Fitting a minibinder to TusC

The surface this minibinder covers on TusC, a sulfurtransferase complex subunit, has two main parts. One is a helix carrying both acidic and basic side chains. Beside it runs the target's final strand, which offers hydrophobic side chains and a backbone edge for another strand to pair with.

Target sequence: MKKIAIVITSPPHGTAKGREALDAALSLSDLNEVSLFFIGDGIYHLLPNQQPDKILARDYIVTFGVLELYDIEQCYICENDMINLPEGNRVIPVITLDQNTFSLKLHQSDHILTF

Starting binder, 94 residues: GLSEDEIRDIIIEVFQIIIELADEVEDIDEDAAQELADELEELLQDIADEYDVEVTLTVRYIPPNEEPDFGDPDPNTYQIYFNGPIFAFSISPR

The predicted pose of the binder on its target:
Amino acid sequence: MKKIAIVITSPPHGTAKGREALDAALSLSDLNEVSLFFIGDGIYHLLPNQQPDKILARDYIVTFGVLELYDIEQCYICENDMINLPEGNRVIPVITLDQNTFSLKLHQSDHILTF
Amino acid sequence: GLSEDEIRDIIIEVFQIIIELADEVEDIDEDAAQELADELEELLQDIADEYDVEVTLTVRYIPPNEEPDFGDPDPNTYQIYFNGPIFAFSISPR
């Protein structure tokens, strides 16, 4: 078993990288301990998203909300980035860490994948 | 051409191949990182041929206990850090 960190830096729109990161997290969680780290534009994945409006529901059904079903509970954001998010509900529970703890958790991982 | 689903499947397959090979090496030093990159490049060429895509792979080595610097990622480049090597790959249609 390895500790795998998935770092999401890309925004939720205009790129498929967020979706790719989610699928990687789900695929790797079977044999590994997976944690997600949201930084930069990646933090905006945490905002409520009305993308259920893809009415044809093509690959949309897989959202960050499914992480709980795979027992992926280690989702982190740095407190410095929290000030960049509007008030309101988050799509998933996230653990807010100070900058030093965020960095320590990231570097305690065996593998860091960036998206 | 390739659909978004197909590209996503290839990306995940590449990550899994890299993880499987690298996890068999307990501590990857700089020489081992280059040997792994060479072996990975051959395996990824098989994927490139199967899906009619171009795949590139590079490796950088960052000594343990130093902060990894992933650089400024572009939309076509994916990276994985193994506490020493950073493998970076890109997939593009031909």
């Amino acid at each position: 078993m390895k500790k795998i960190a998935i770092v999401i830096t890309s925004p939720p729109h205009g790129t498929a990288k967020g979706r790719e990161a989610l699928d990687a997290a789900l695929s790797l969680s079977d044999l590994n301990e997976v944690s997600l780290f949201f930084i930069g534009d990646g933090i905006y994945h945490l905002l409520p998203n009305q993308q259920p409006d893809k009415i044809l529901a093509r690959d949309y059904i897989v959202t960050f909300g499914v992480l709980e079903l795979y027992d992926i509970e280690q989702c982190y954001i740095c407190e410095n980035d929290m000030i960049n998010l509007p008030e309101g509900n988050r799509v998933i529970p996230v653990i807010t860490l100070d900058q030093n703890t965020f960095s320590l958790k990231l570097h305690q991982s065996d593998h860091i994948l960036t998206f | 051409g390739l659909s978004e689903d197909e590209i996503r499947d290839i990306i995940i397959e590449v990550f899994q191949i890299i993880i499987e090979l690298a996890d068999e090496v307990e501590d990857i030093d700089e020489d081992a990182a280059q040997e792994l990159a060479d072996e990975l490049e051959e395996l990824l060429q098989d994927i490139a041929d199967e899906y009619d895509v171009e795949v590139t792979l590079t490796v950088r080595y960052i000594p343990p206990n130093e902060e990894p610097d992933f650089g400024d990622p572009d939309p076509n480049t994916y990276q994985i850090y193994f506490n020493g090597p950073i493998f970076a790959f890109s997939i593009s249609p031909r």

The binder's first helix lies across both parts, while its Q79 and Y81 form backbone hydrogen bonds with target T114 and I112. All structures and binding changes here are computed predictions, with nothing measured.

Trial 1 makes the replacements F15→D/Y81→F. The binder's helical F15 rests against target L113 and F115, and Y81 against target I112. This variant is predicted to bind far more weakly than the start, and it has no reliable pose. Putting a charge on a hydrophobic patch is a plausible cause, though the lost tyrosine hydroxyl could contribute.

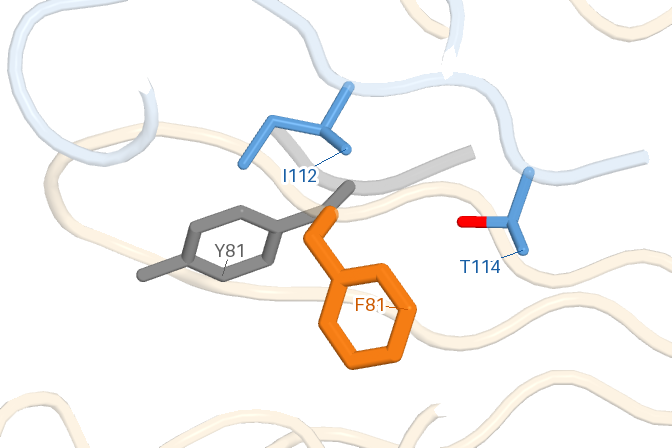
Y81→F beside target I112 and T114, with the old side chain gray, the new one orange and target residues blue. These views use one predicted model apiece and draw its polar contacts as dashes; the text goes by what most predictions agree on, which may be fewer bonds.

Trial 2 combines F15→N, at the same patch, with P68→E, at a loop position that grazes target H107. Predicted affinity drops sharply, again without a dependable pose. Asparagine is neutral, so losing the ring's packing may be costly even without a charge at that site.

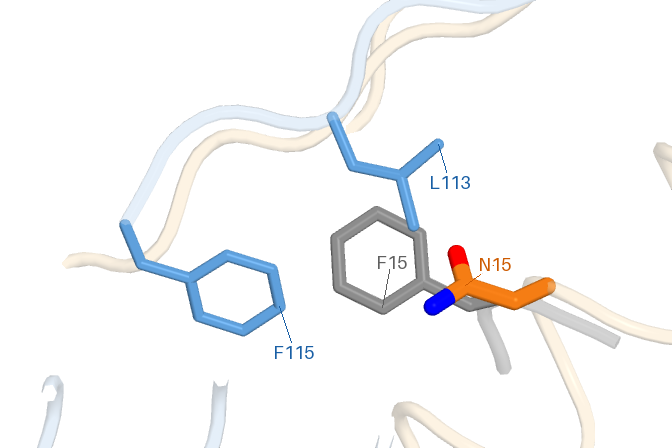
F15→N in an overlay with target L113 and F115.

Trial 3 is I7→M/D74→P. The binder's helical I7 brushes target E20, and the loop backbone at D74 hydrogen-bonds to target K17. With both in place, modelled binding is stronger, and this becomes the best design so far. M7 makes no lasting contact, while P74 keeps the backbone bond. Proline may steady the loop, but neither replacement is tested alone.

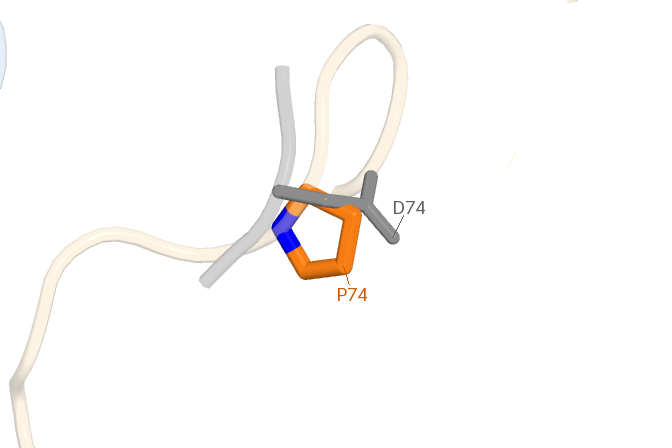
D74→P, with no target residue near enough to be drawn.

Trial 4 tries E4→K/P68→S. The binder's helical E4 has no consistent target partner, and P68 only skims target H107. The variant loses predicted affinity. Neither new residue holds a contact, and binder I19 shifts from target L113 to H111. Removing proline may loosen the loop, but the contacts offer no clear explanation.

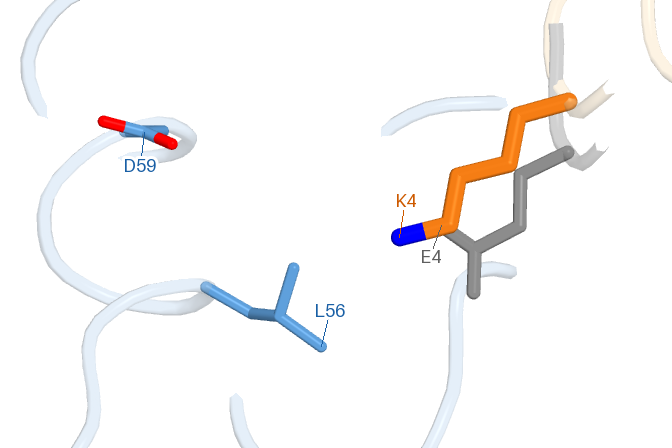
E4→K with target L56 and D59.

Trial 5 introduces I19→R/Q79→Y, changing a helix residue that leans on target L113 and a strand residue paired with target T114. This binder is expected to bind much more weakly than the best design so far. It docks differently: its R19 forms a salt bridge with target E20 but sits near the positive target K17, and Y79 loses the strand pairing. The new salt bridge apparently cannot make up for the original arrangement.

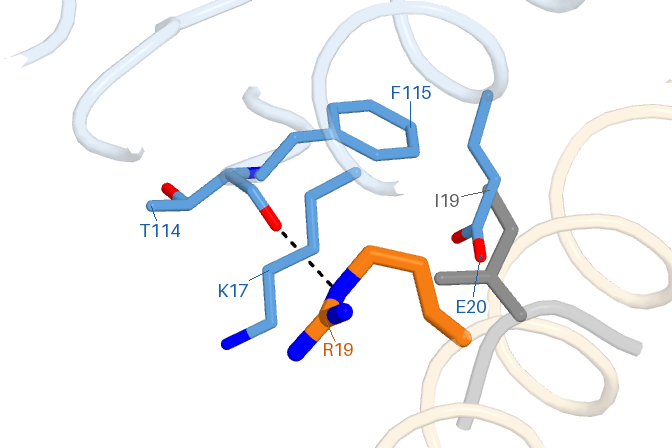
I19→R in an overlay with target K17, E20, T114 and F115.

Trial 6 makes I12→W/Y78→H. On the binder's helix, I12 meets target D23 and A24. On its strand, Y78 lies against target K17, E20 and F115 and hydrogen-bonds to that glutamate. Computed affinity falls steeply, and no convincing pose emerges. Tryptophan may crowd the target helix, and histidine may lack tyrosine's reach.

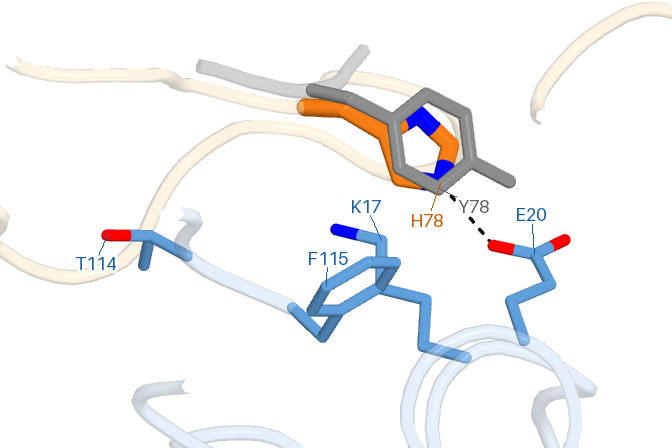
Y78→H with target K17, E20, T114 and F115.

Trial 7 is I11→R/Q79→Y. The binder's helical I11 touches target E20, and Q79 pairs with target T114. With these replacements, predicted binding is far weaker and the pose is uncertain. Arginine near glutamate looks attractive, but either larger side chain could disturb the fit. Both Q79→Y variants fare badly, though neither isolates it.

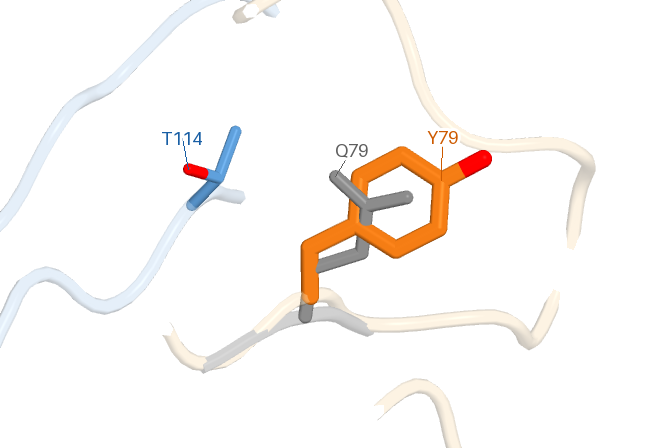
Q79→Y beside target T114.

Trial 8 tests F15→E alone, replacing the ring that covers target L113 and F115. The variant loses modelled affinity. E15 still touches target L113 but no longer target F115, and binder I12 slips from target A24 toward S27. Glutamate's methylene groups may preserve part of the hydrophobic packing.

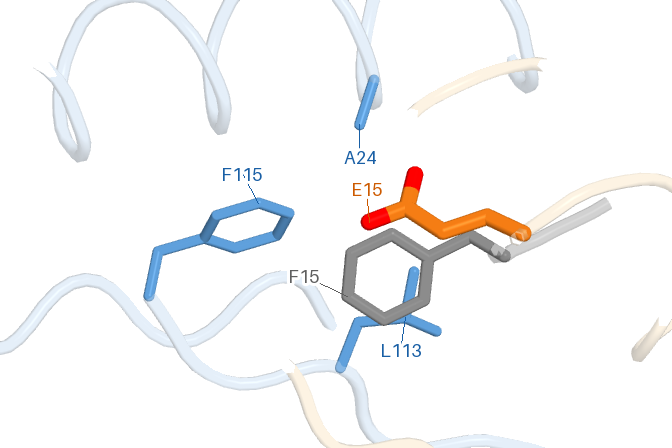
F15→E with target A24, L113 and F115.

Trial 9, F15→W/P73→E, enlarges that ring and changes a loop proline lying lightly against target T9, K17 and T114. This binder is predicted to bind far more weakly, with no trustworthy pose. The patch may lack room for tryptophan, or the loop replacement may be responsible.

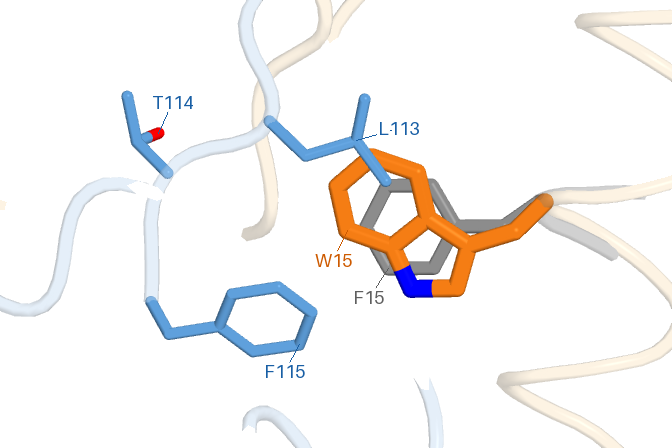
F15→W with target L113, T114 and F115.

Trial 10 makes I12→H/D23→Q in the binder's helix. I12 sits against target D23 and A24, while the binder's own D23 touches target K2 and hydrogen-bonds to target H111. Predicted affinity is sharply down, and the binder cannot be placed reliably. A polar ring may fit poorly between the helices, and glutamine gives up a negative charge near lysine.

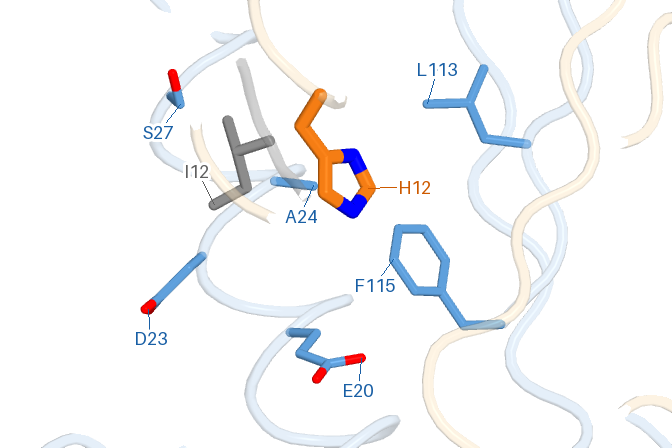
I12→H in an overlay with target E20, D23, A24, S27, L113 and F115.

Trial 11 uses F15→A alone, trimming the side chain over target L113 and F115 to a methyl group. With alanine there, computed binding is much weaker, and no pose is convincing. This isolates the ring's importance and suggests that the position needs enough bulk to fill the space.

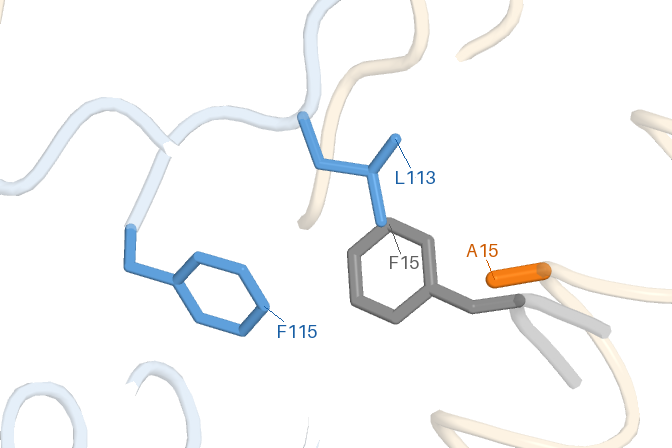
F15→A beside target L113 and F115.

Trial 12 is R8→Y/I12→K. The binder's helical R8 lies along target R19 and E20 and forms a salt bridge with target D23, which I12 also touches. The variant loses a great deal of predicted affinity and has no dependable pose. Tyrosine cannot keep the salt bridge, and lysine may be a poor substitute for isoleucine's compact packing.

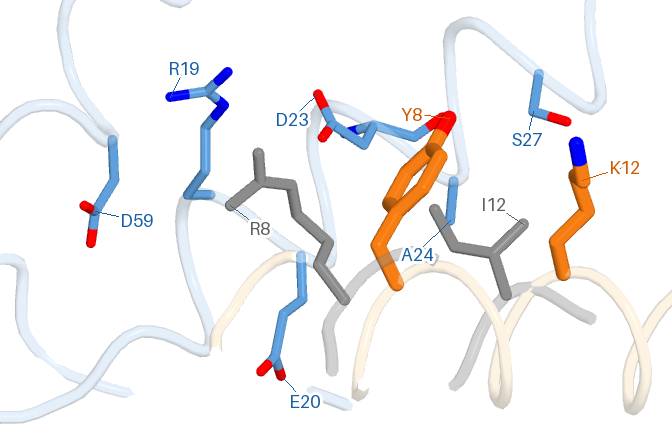
R8→Y/I12→K in an overlay with target R19, E20, D23, A24 and S27.

Trial 13 tries I11→M/N76→S. I11 contacts target E20, and the binder's loop residue N76 grazes target K17. This binder is expected to bind about as strongly as the best design so far, and it is not carried forward. M11 keeps its contact and also reaches target F115, while S76 stays peripheral. Losses elsewhere, including binder I19's contact with target L113, may offset the gain.

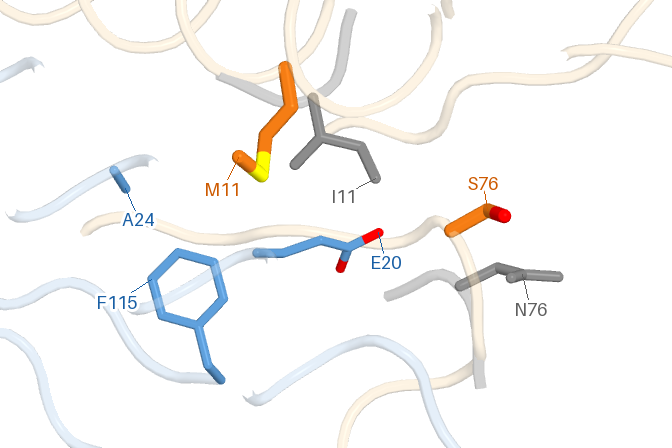
I11→M/N76→S with target E20, A24 and F115.

Trial 14 makes the single replacement Q16→K, at a helix position that hydrogen-bonds to target S27. Predicted affinity goes up, making this the best design so far. K16 keeps the hydrogen bond and adds packing against target S27 and L28. Lysine probably suits this spot because it combines a long hydrocarbon stem with a polar tip.

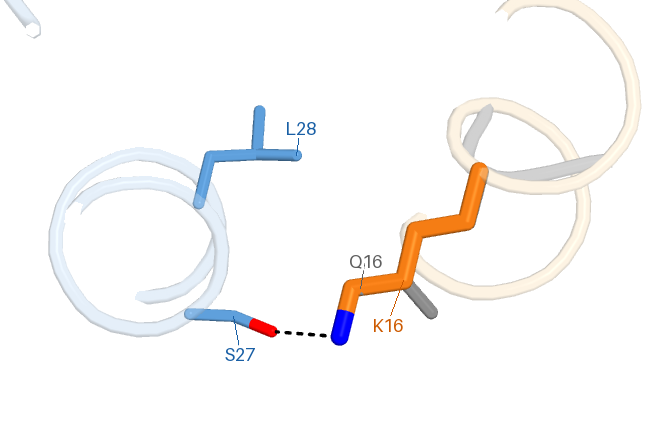
Q16→K beside target S27 and L28.

Trial 15 changes the binder's loop with D72→E/P73→L. D72 has no steady partner, and P73 brushes target T9 and K17. With this pair in place, modelled binding is stronger, and both are kept. L73 settles against target T114 and binder E67 gains packing on target H107, although binder K16 loses its packing on target S27. E72 approaches the similarly charged target D41, so the added packing may outweigh some repulsion. The two replacements' contributions cannot be separated.

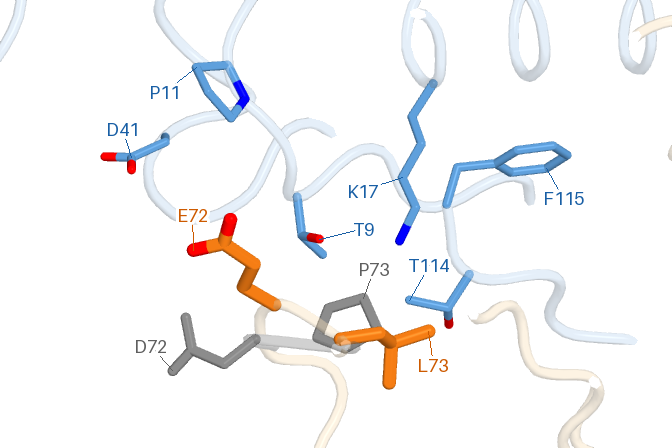
D72→E/P73→L with target T9, P11, K17, D41, T114 and F115.

Trial 16 combines I12→A/F15→Y, changing the side chains that rest on target D23 and A24 and on target L113 and F115. The variant suffers a large loss of predicted affinity. Y15 keeps the ring's contacts and adds a hydrogen bond to the backbone of target T114, but A12 scarcely reaches the target helix. Lost packing at position 12 is a likely cause, though the new hydroxyl could carry its own cost.

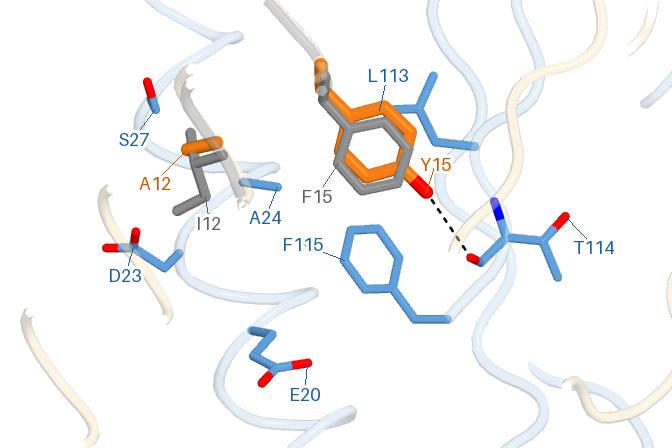
I12→A/F15→Y with target D23, A24, S27, L113, T114 and F115.

Trial 17 is F70→L/I80→A. The binder's loop residue F70 touches target L106 and I112, and its strand residue I80 touches target L113. This binder is predicted to bind about as well as the best design so far, which stays unchanged. L70 keeps both contacts, A80 retains only a light touch, and binder I19 picks up target L28. These positions appear to tolerate smaller nonpolar side chains, at least together.

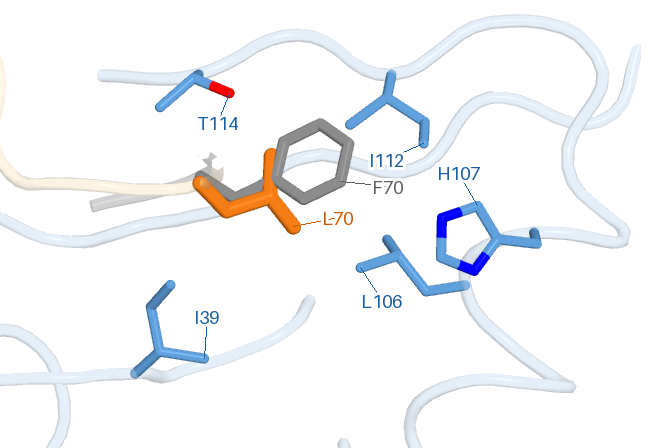
F70→L with target I39, L106, H107, I112 and T114.

The best design overall comes from trial 15. It carries I7→M/Q16→K/D72→E/P73→L/D74→P, has a confidently modelled interface, and is predicted to bind far more strongly than the start.

Final sequence: GLSEDEMRDIIIEVFKIIIELADEVEDIDEDAAQELADELEELLQDIADEYDVEVTLTVRYIPPNEEPDFGELPPNTYQIYFNGPIFAFSISPR

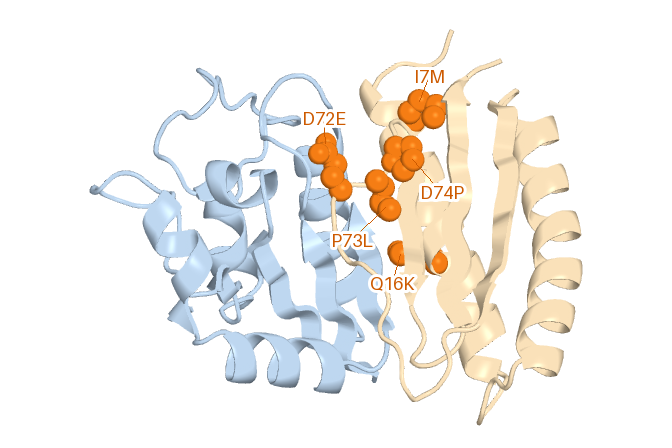
The whole final complex, with the target pale blue, the binder pale orange and side chains that differ from the start as orange spheres.

For this surface of TusC, the predictions favor a binder with phenylalanine at position 15 over target L113 and F115, and lysine at 16 beside target S27 and L28. Single replacements support both choices. Paired replacements suggest keeping isoleucine at 12, hydrophobic side chains at 11 and 19, the salt bridge from R8, and the hydrogen bonds from binder D23 and Y78. The favored design also preserves backbone pairing at 79 and 81, with E72, L73 and P74 in the loop leading to that strand.

The predictions argue against small or charged residues at 15, and every variant that replaces I12 or puts tyrosine at 79 fares badly. Positions 70 and 80 seem more forgiving. A new salt bridge or hydrogen bond does not appear worth having if it costs the central packing or the strand pairing.